# Reshaping an antibody against a Pedobacter protein

The target is a carboxypeptidase family protein from Pedobacter, possibly just one domain of it. The site spans strands and nearby loops, mixing a hydrophobic patch with charged side chains.

Target sequence: MKKLSIQFLAAVGLMAGLFAFQSAKDGAIQGTVVPAEGASVVMAISGRDTVRAEINTGAFMLSKVKPGTYTVWFKGIAPYKDTSVEAVAVVEGSTTDVGAVKLLQ

Starting antibody Fv: VH: EVQLVESGGGLVQPGRSLRLSCAASGFDIDLYEVHWVRQAPGKGLEWVSGIFAMTGKTGYADSVKGRFTISRDNAKNSLYLQMNSLRAEDTALYYCAKVLVSGGRDTGAMDVWGQGTMVTVSS VL: DIQMTQSPSSVSASVGDRVTITCRATQGVGDYLAWYQQKPGKAPKLLIYAIDNLQSGVPSRFSGSGSGTDFTLTISSLQPEDFATYYCQQSYTNTFTFGGGTKVEIK

Backbone model:
């Protein structure tokens, strides 16, 4: 929504700014995997657009994701198989949370 | 130290088959795009085939479609190109190449190349 | 398939000259456009990815520009080691294509 300027850092002043809703062109995807050590990499895929991250302690964040509809793939660590979440919508300036993804064996 | 090493090239008669191998080290082959690119002697670069990371989706140049098959073996961390019904115009140095990931994004640009394996198709 | 038309096919230039190589696609390729340098007997070397991003270790005299269907590689001050053939490449679809190449010769 609203944001403030740098000159406010040393003082308690009024804050008004247009950066909370001056949305970035990109969005983000976050979530967790269950069990936490069951997958090593997450990838969001829409056509040729692919964004990936390593999964650390079961949590992940995919940043700077172009708006669109994605399949989110998880690279399983044995005995867990690769898993996917379909139809994940990404909107400008928002983080889509896919929740806790239960990995398949 | 990311490396790719091609093998399996040689001299072969038209109509015969050959299988090329590309051994990857320093990265997991199923997590990156890896492609075959060829170069006929004295000619430019020609993309041949590619396999995409997680989906395993494949692409082929029109000139090889129906004759060549790309595959990978994740346990051996290797990429293969099965080349059937070879023709004289398939004579080339065959490279495998890994796509650069920058900022978590597949760029489609190939940053690591092998030294290539030569295929000569001659009657 | 997206065809990539590269021009000129060759250029002779002196050390210190500015060299411009163009690449035209038959349809828009977004930012899936790369440039390569190849010297005789060597594998191609990535110079530029995503239109204008300089690959690590590539001298700053190389730059890329363009959008849509029209792209340019510029060498701001040609050096003797820049004698090579240059290729553009699109990766917008599942069928990649290269330009025909531009051979740069040093006078």

All structures and binding outcomes here come from computation, not experiment. H: and L: mark the antibody's heavy and light chains, each numbered sequentially, and residues without a prefix belong to the target.

In the starting model, CDR-H1 and CDR-H2 cover V41, M43, W73 and K75, while CDR-H3 runs along T50 and R52. Both chains close around R48. This design is the first running best.

## 1. H:L31H and H:D106Q

Together, H:L31H and H:D106Q are computed to be strongly unfavorable. The original leucine rests against V41, M43 and K75, and the aspartate forms a salt bridge with R52. Histidine is more polar and glutamine is uncharged, so either could hurt, but the variant cannot be placed reliably enough to read its contacts.

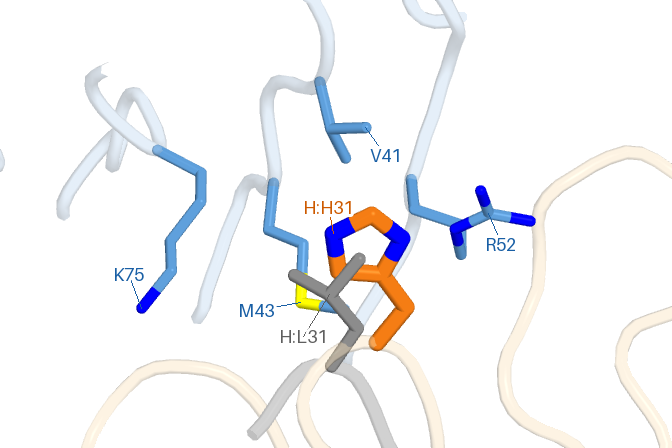
H:L31H beside V41, M43, R52 and K75, with the old side chain in gray, the new one in orange and target residues in blue. Each close-up shows one of several predicted models, with close polar atoms joined by dashes; the text goes by what most predictions agree on, which may be fewer bonds.

## 2. H:T55S and L:Y32F

With H:T55S and L:Y32F, the antibody is predicted to bind better. In CDR-L1, phenylalanine still lies against R48 but gives up tyrosine's hydrogen bonds to D49 and the R48 backbone. In CDR-H2, serine only grazes W73, which threonine met more fully. These reduced contacts do not explain the gain. Both mutations enter the running best.

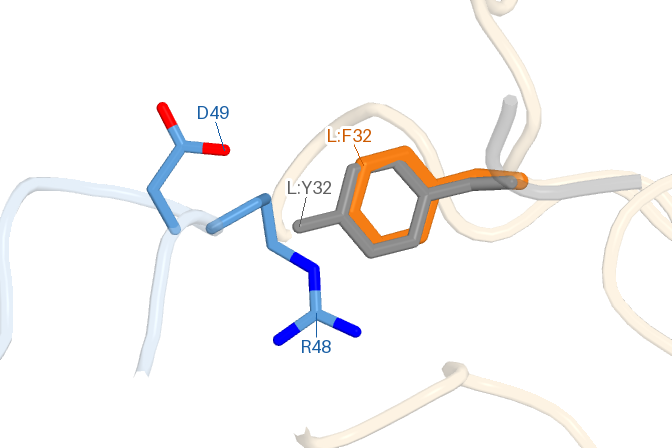
L:Y32F with R48 and D49.

## 3. H:Y32R and H:G108Y

The variant carrying H:Y32R and H:G108Y is predicted to bind far worse. The new tyrosine meets R48 and hydrogen-bonds to T50, but the arginine brings positive charge close to R52, and the salt bridge from H:E33 to R48 disappears. Repulsion, crowding where glycine left room, or both may be responsible.

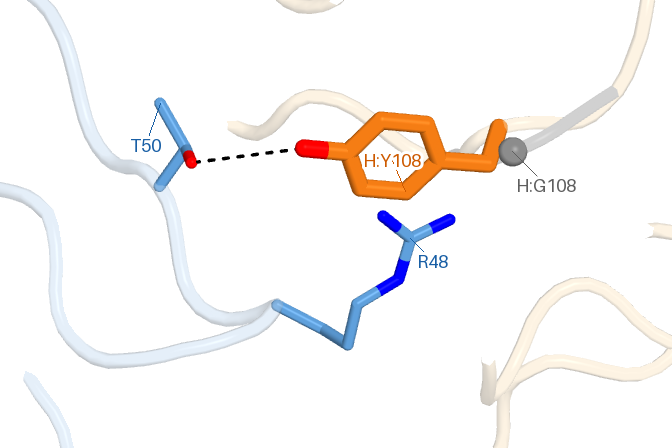
H:G108Y with R48 and T50.

## 4. H:S55T and H:V101I

Pairing H:S55T with H:V101I is computed to be unfavorable. Threonine regains its contact with W73, and isoleucine leans on R52 as valine does. However, H:A53 loses M43 and H:M54 loses D82, suggesting that the extra bulk changes how CDR-H2 sits.

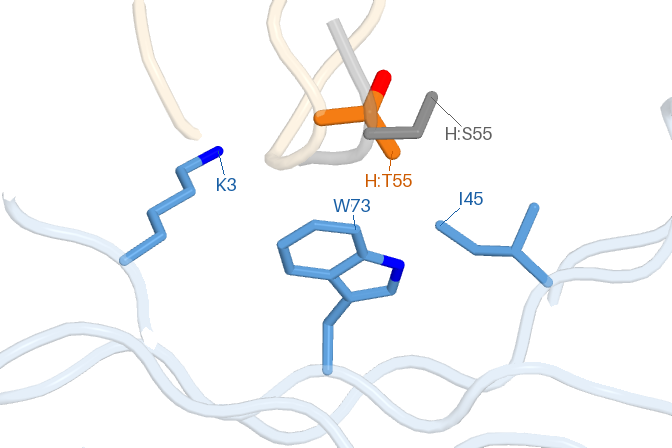
H:S55T with I45 and W73.

## 5. H:L31Y and H:V101E

H:L31Y plus H:V101E gives a variant predicted to bind much worse. Tyrosine keeps the contact with K75 but loses V41. Glutamate lies against R52 without forming a salt bridge, so the pair may be sacrificing hydrophobic contact for little electrostatic return.

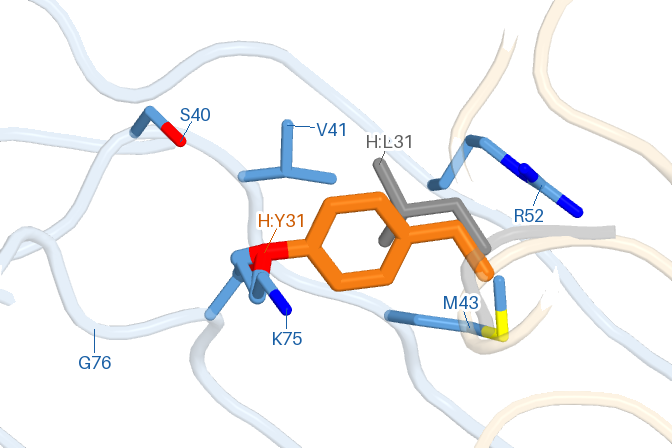
H:L31Y among V41, M43, R52 and K75.

## 6. H:L31E and H:Y32F

The neighboring mutations H:L31E and H:Y32F are computed to be very unfavorable. Phenylalanine makes fuller contact with R52, and H:D28 gains a salt bridge to K75, yet H:31 again loses V41. Placing a carboxylate beside a hydrophobic patch could outweigh those gains.

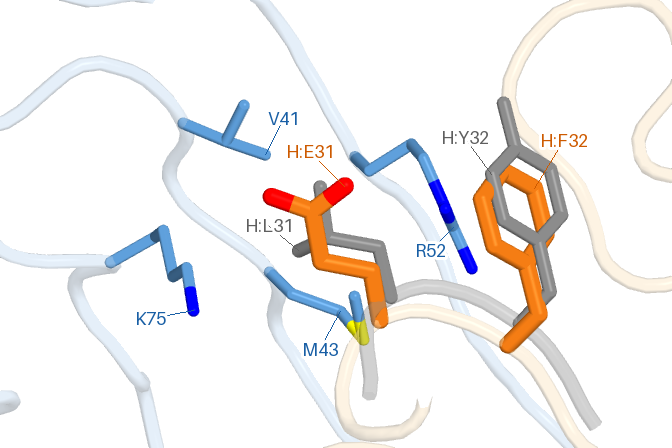
H:L31E and H:Y32F with V41, M43, R52 and K75.

## 7. H:L31S

With H:L31S alone, the design is predicted to bind far worse. The backbone hydrogen bond to R52 survives, but serine reaches neither V41 nor K75. This isolates the leucine side chain as important, probably because it buries nonpolar surface that a small polar residue cannot.

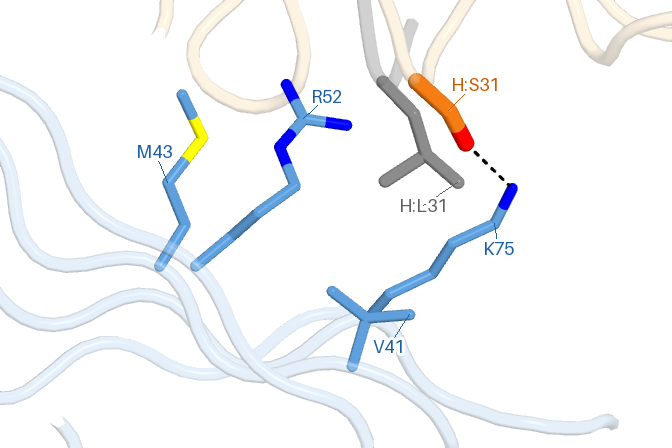
H:L31S with V41, M43, R52 and K75.

## 8. H:L31Y

On its own, H:L31Y is computed to be strongly unfavorable. This time tyrosine retains leucine's contacts with V41, K75 and R52, although H:M54 loses D82. The contacts scarcely account for so large a drop. A flat ring may simply fit less well than a branched aliphatic chain.

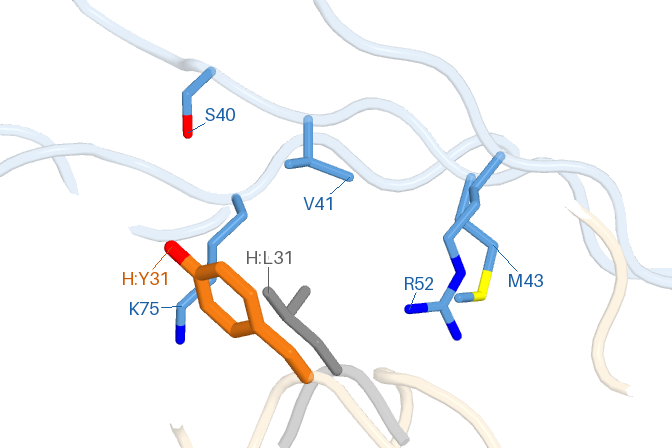
H:L31Y with S40, V41, M43, R52 and K75.

## 9. H:G104Y and L:T93Q

Combining H:G104Y and L:T93Q yields an antibody predicted to bind much worse. Tyrosine keeps the backbone pairing with R52 and adds contact with V51, while the glutamine's backbone hydrogen-bonds to R48. Meanwhile, H:D106 loses its backbone hydrogen bond to T50, and H:A53 loses M43. CDR-H3 may need glycine's flexibility here, though neither mutation is tested alone.

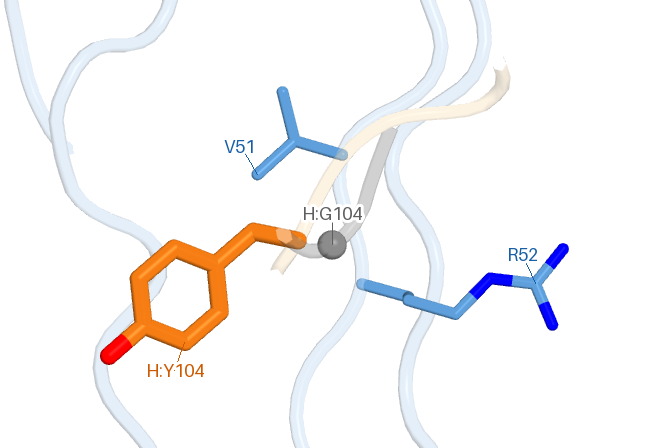
H:G104Y with V51 and R52.

## 10. H:Y32G

H:Y32G is computed to be about neutral. The tyrosine only brushes R52, and glycine makes no lasting target contact, so this ring seems to contribute little despite sitting next to H:L31. The running best keeps its tyrosine.

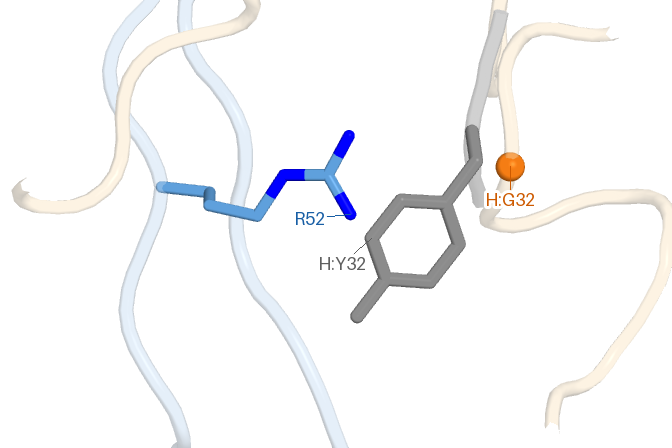
H:Y32G with R52.

## 11. L:Y92G

The L:Y92G variant is predicted to bind better. Both residues make only glancing contact with R48 from CDR-L3, while over in the heavy chain H:S55 settles against W73. Removing the ring may let the antibody seat more comfortably, an effect the local contacts do not reveal. The mutation is carried forward.

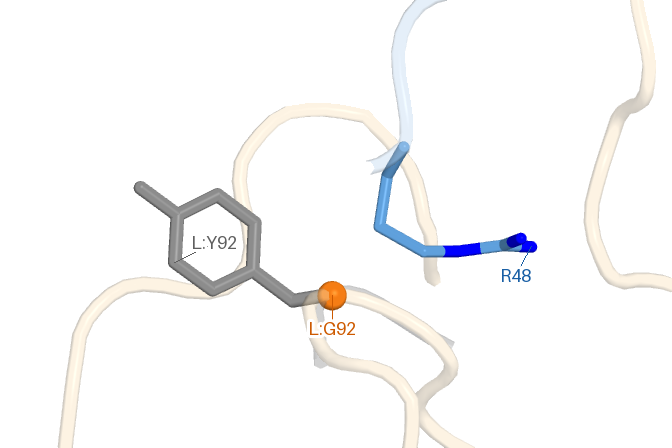
L:Y92G with R48.

## 12. H:Y32L and L:F32Y

H:Y32L with L:F32Y is computed to be unfavorable. The leucine, like the tyrosine it replaces, hardly engages R52. The restored light-chain hydroxyl recovers its hydrogen bonds to R48 and D49, but H:S55 slips from W73. A hydroxyl must shed water to make such bonds, so they need not bring a net gain.

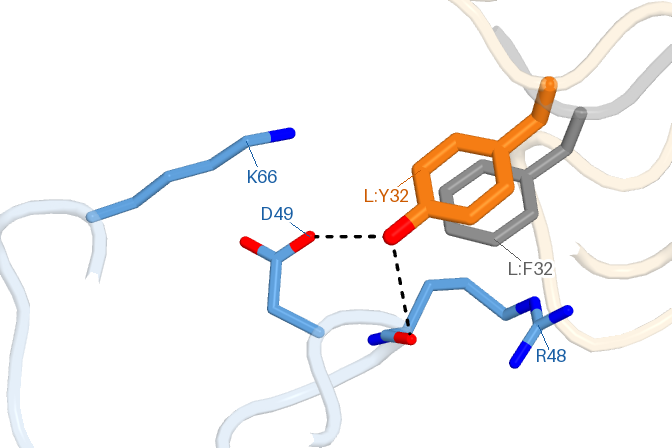
L:F32Y with R48, D49 and K66.

## 13. H:R105S

After H:R105S, the antibody is predicted to bind about as well as before. Arginine lies along V51 and hydrogen-bonds to the K64 backbone, whereas serine bonds to the T50 backbone and H:D106 gains a hydrogen bond to T50. The exchange appears to balance out, and arginine stays in the running best.

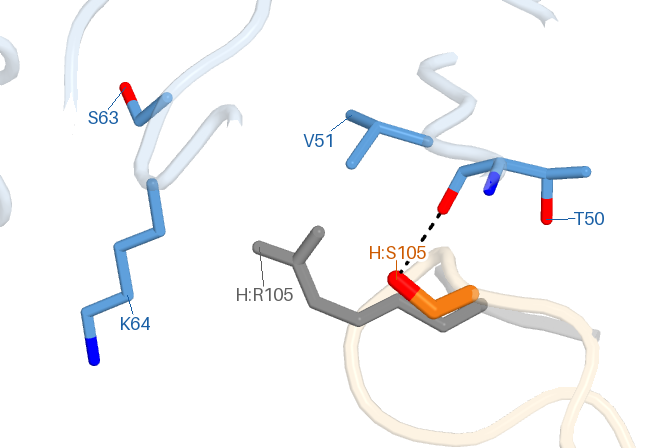
H:R105S with T50, V51, S63 and K64.

## 14. H:K57R and L:N94D

The combination of H:K57R and L:N94D is computed to be favorable. Lysine has no stable target contact, but arginine reaches from CDR-H2 to hydrogen-bond with the G47 backbone, despite nearing the positive R48. The aspartate, like asparagine, only skims R48, though its charge might ease that repulsion. Both join the running best, with their separate contributions unknown.

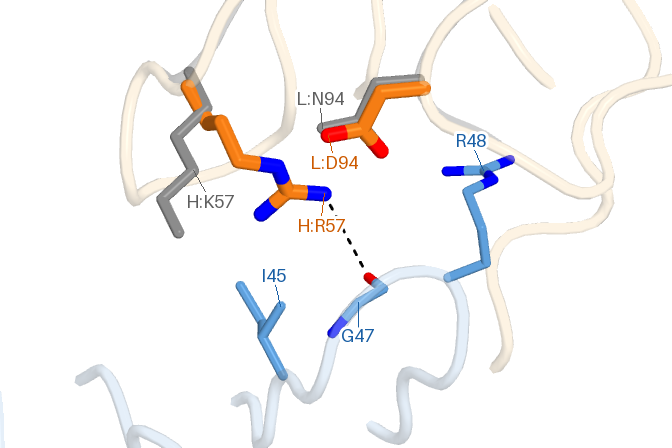
H:K57R and L:N94D with I45, G47 and R48.

## 15. H:L31P and H:E33N

A variant with H:L31P and H:E33N is predicted to bind far worse. No dependable model of this complex emerges. Proline could distort CDR-H1 where leucine meets V41 and K75, and neutral asparagine cannot replace glutamate's salt bridge with R48.

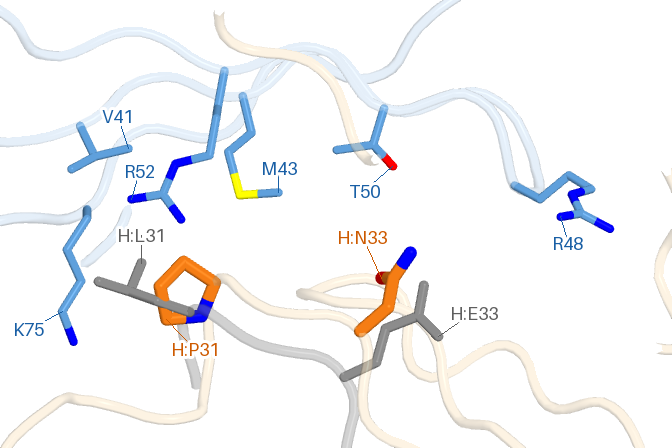
H:L31P and H:E33N with V41, R48, R52 and K75.

## 16. H:L31I and H:R105E

Introducing H:L31I and H:R105E is computed to be unfavorable. Isoleucine, which branches closer to the backbone than leucine, keeps K75 but misses V41. Glutamate gives up arginine's contact with V51 and its hydrogen bonds to the S63 and K64 backbones. Either loss could explain the result.

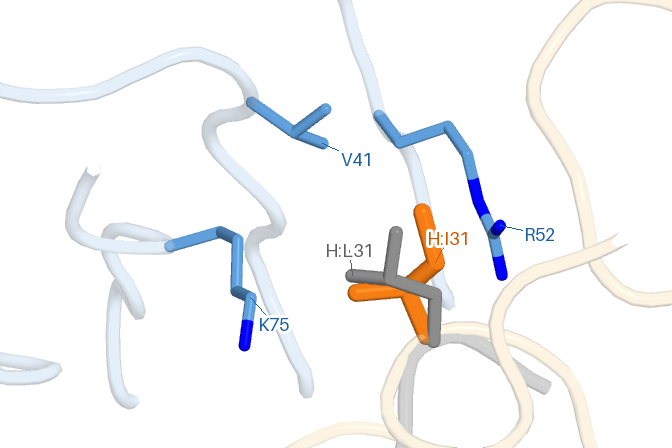
H:L31I with V41, R52 and K75.

## 17. L:G30S

L:G30S leaves predicted binding essentially unchanged. Neither residue at this CDR-L1 position makes sustained contact with the target, which probably explains the indifference. The mutation is not kept.

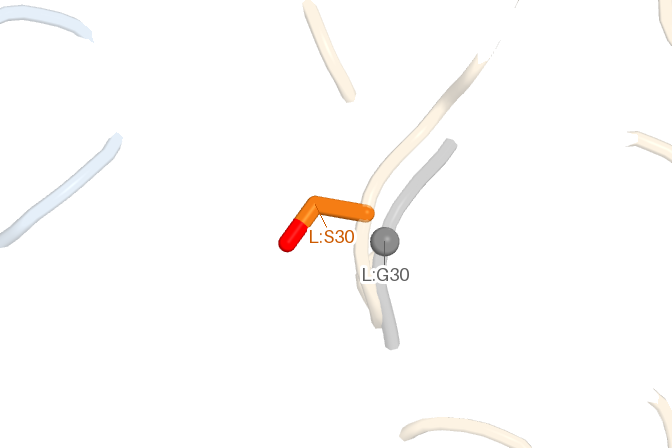
L:G30S, with no target residue near enough to show.

## 18. H:E33D and H:V99T

With H:E33D and H:V99T, the design is predicted to bind better. The shorter aspartate preserves the salt bridge to R48, and H:D106 switches its own salt bridge from R52 to R48. H:99 stays off the target before and after, so any effect there is likely indirect. The pair may help by gathering negative charge around R48, and both mutations are kept.

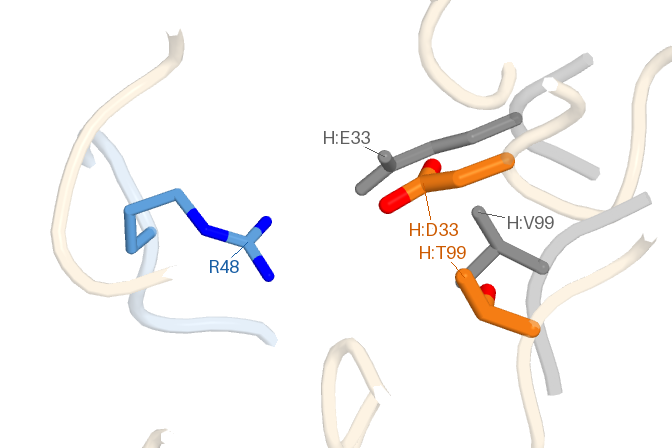
H:E33D and H:V99T with R48.

## The final design

Variant 18 is the overall best and is predicted to bind far better than the starting antibody. It carries H:E33D, H:T55S, H:K57R, H:V99T, L:Y32F, L:Y92G and L:N94D, and its interface is modelled with confidence.

Final sequence: VH: EVQLVESGGGLVQPGRSLRLSCAASGFDIDLYDVHWVRQAPGKGLEWVSGIFAMSGRTGYADSVKGRFTISRDNAKNSLYLQMNSLRAEDTALYYCAKTLVSGGRDTGAMDVWGQGTMVTVSS VL: DIQMTQSPSSVSASVGDRVTITCRATQGVGDFLAWYQQKPGKAPKLLIYAIDNLQSGVPSRFSGSGSGTDFTLTISSLQPEDFATYYCQQSGTDTFTFGGGTKVEIK

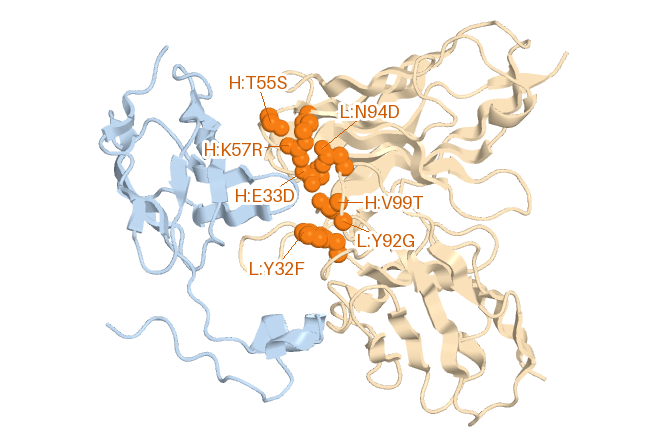
The whole final complex, with the target in pale blue, the antibody in pale orange and side chains that differ from the start as orange spheres.

## What this target wants from a binder

The predictions favor surrounding R48 with acids and aromatic rings. H:D33 and H:D106 supply salt bridges, L:F32 and L:F96 lie against it, and the L:S91 backbone adds a hydrogen bond. Nearby, H:R57 reaches the G47 backbone.

Across the hydrophobic patch, they favor closely fitting nonpolar side chains. The clearest case is leucine at H:31, against V41 and K75: every variant replacing it is predicted to bind worse, including serine and tyrosine tested alone. H:A53 meets M43, H:M54 spans M43 and W73, and H:D30 pairs its charge with K75, though these positions are never varied.

Along the strand from T50 to R52, the favored design makes backbone hydrogen bonds through H:G104 and H:D106, with a compact valine at H:101. H:105 tolerates serine in place of arginine, and H:32 can lose its ring at little computed cost.

The predictions argue against polar or ring-shaped residues at H:31 and, less conclusively because the mutations come in pairs, against bulk at H:104 or H:108 and positive charge beside R52. Extra contacts do not guarantee improvement: at L:92, the favored change removes the side chain altogether.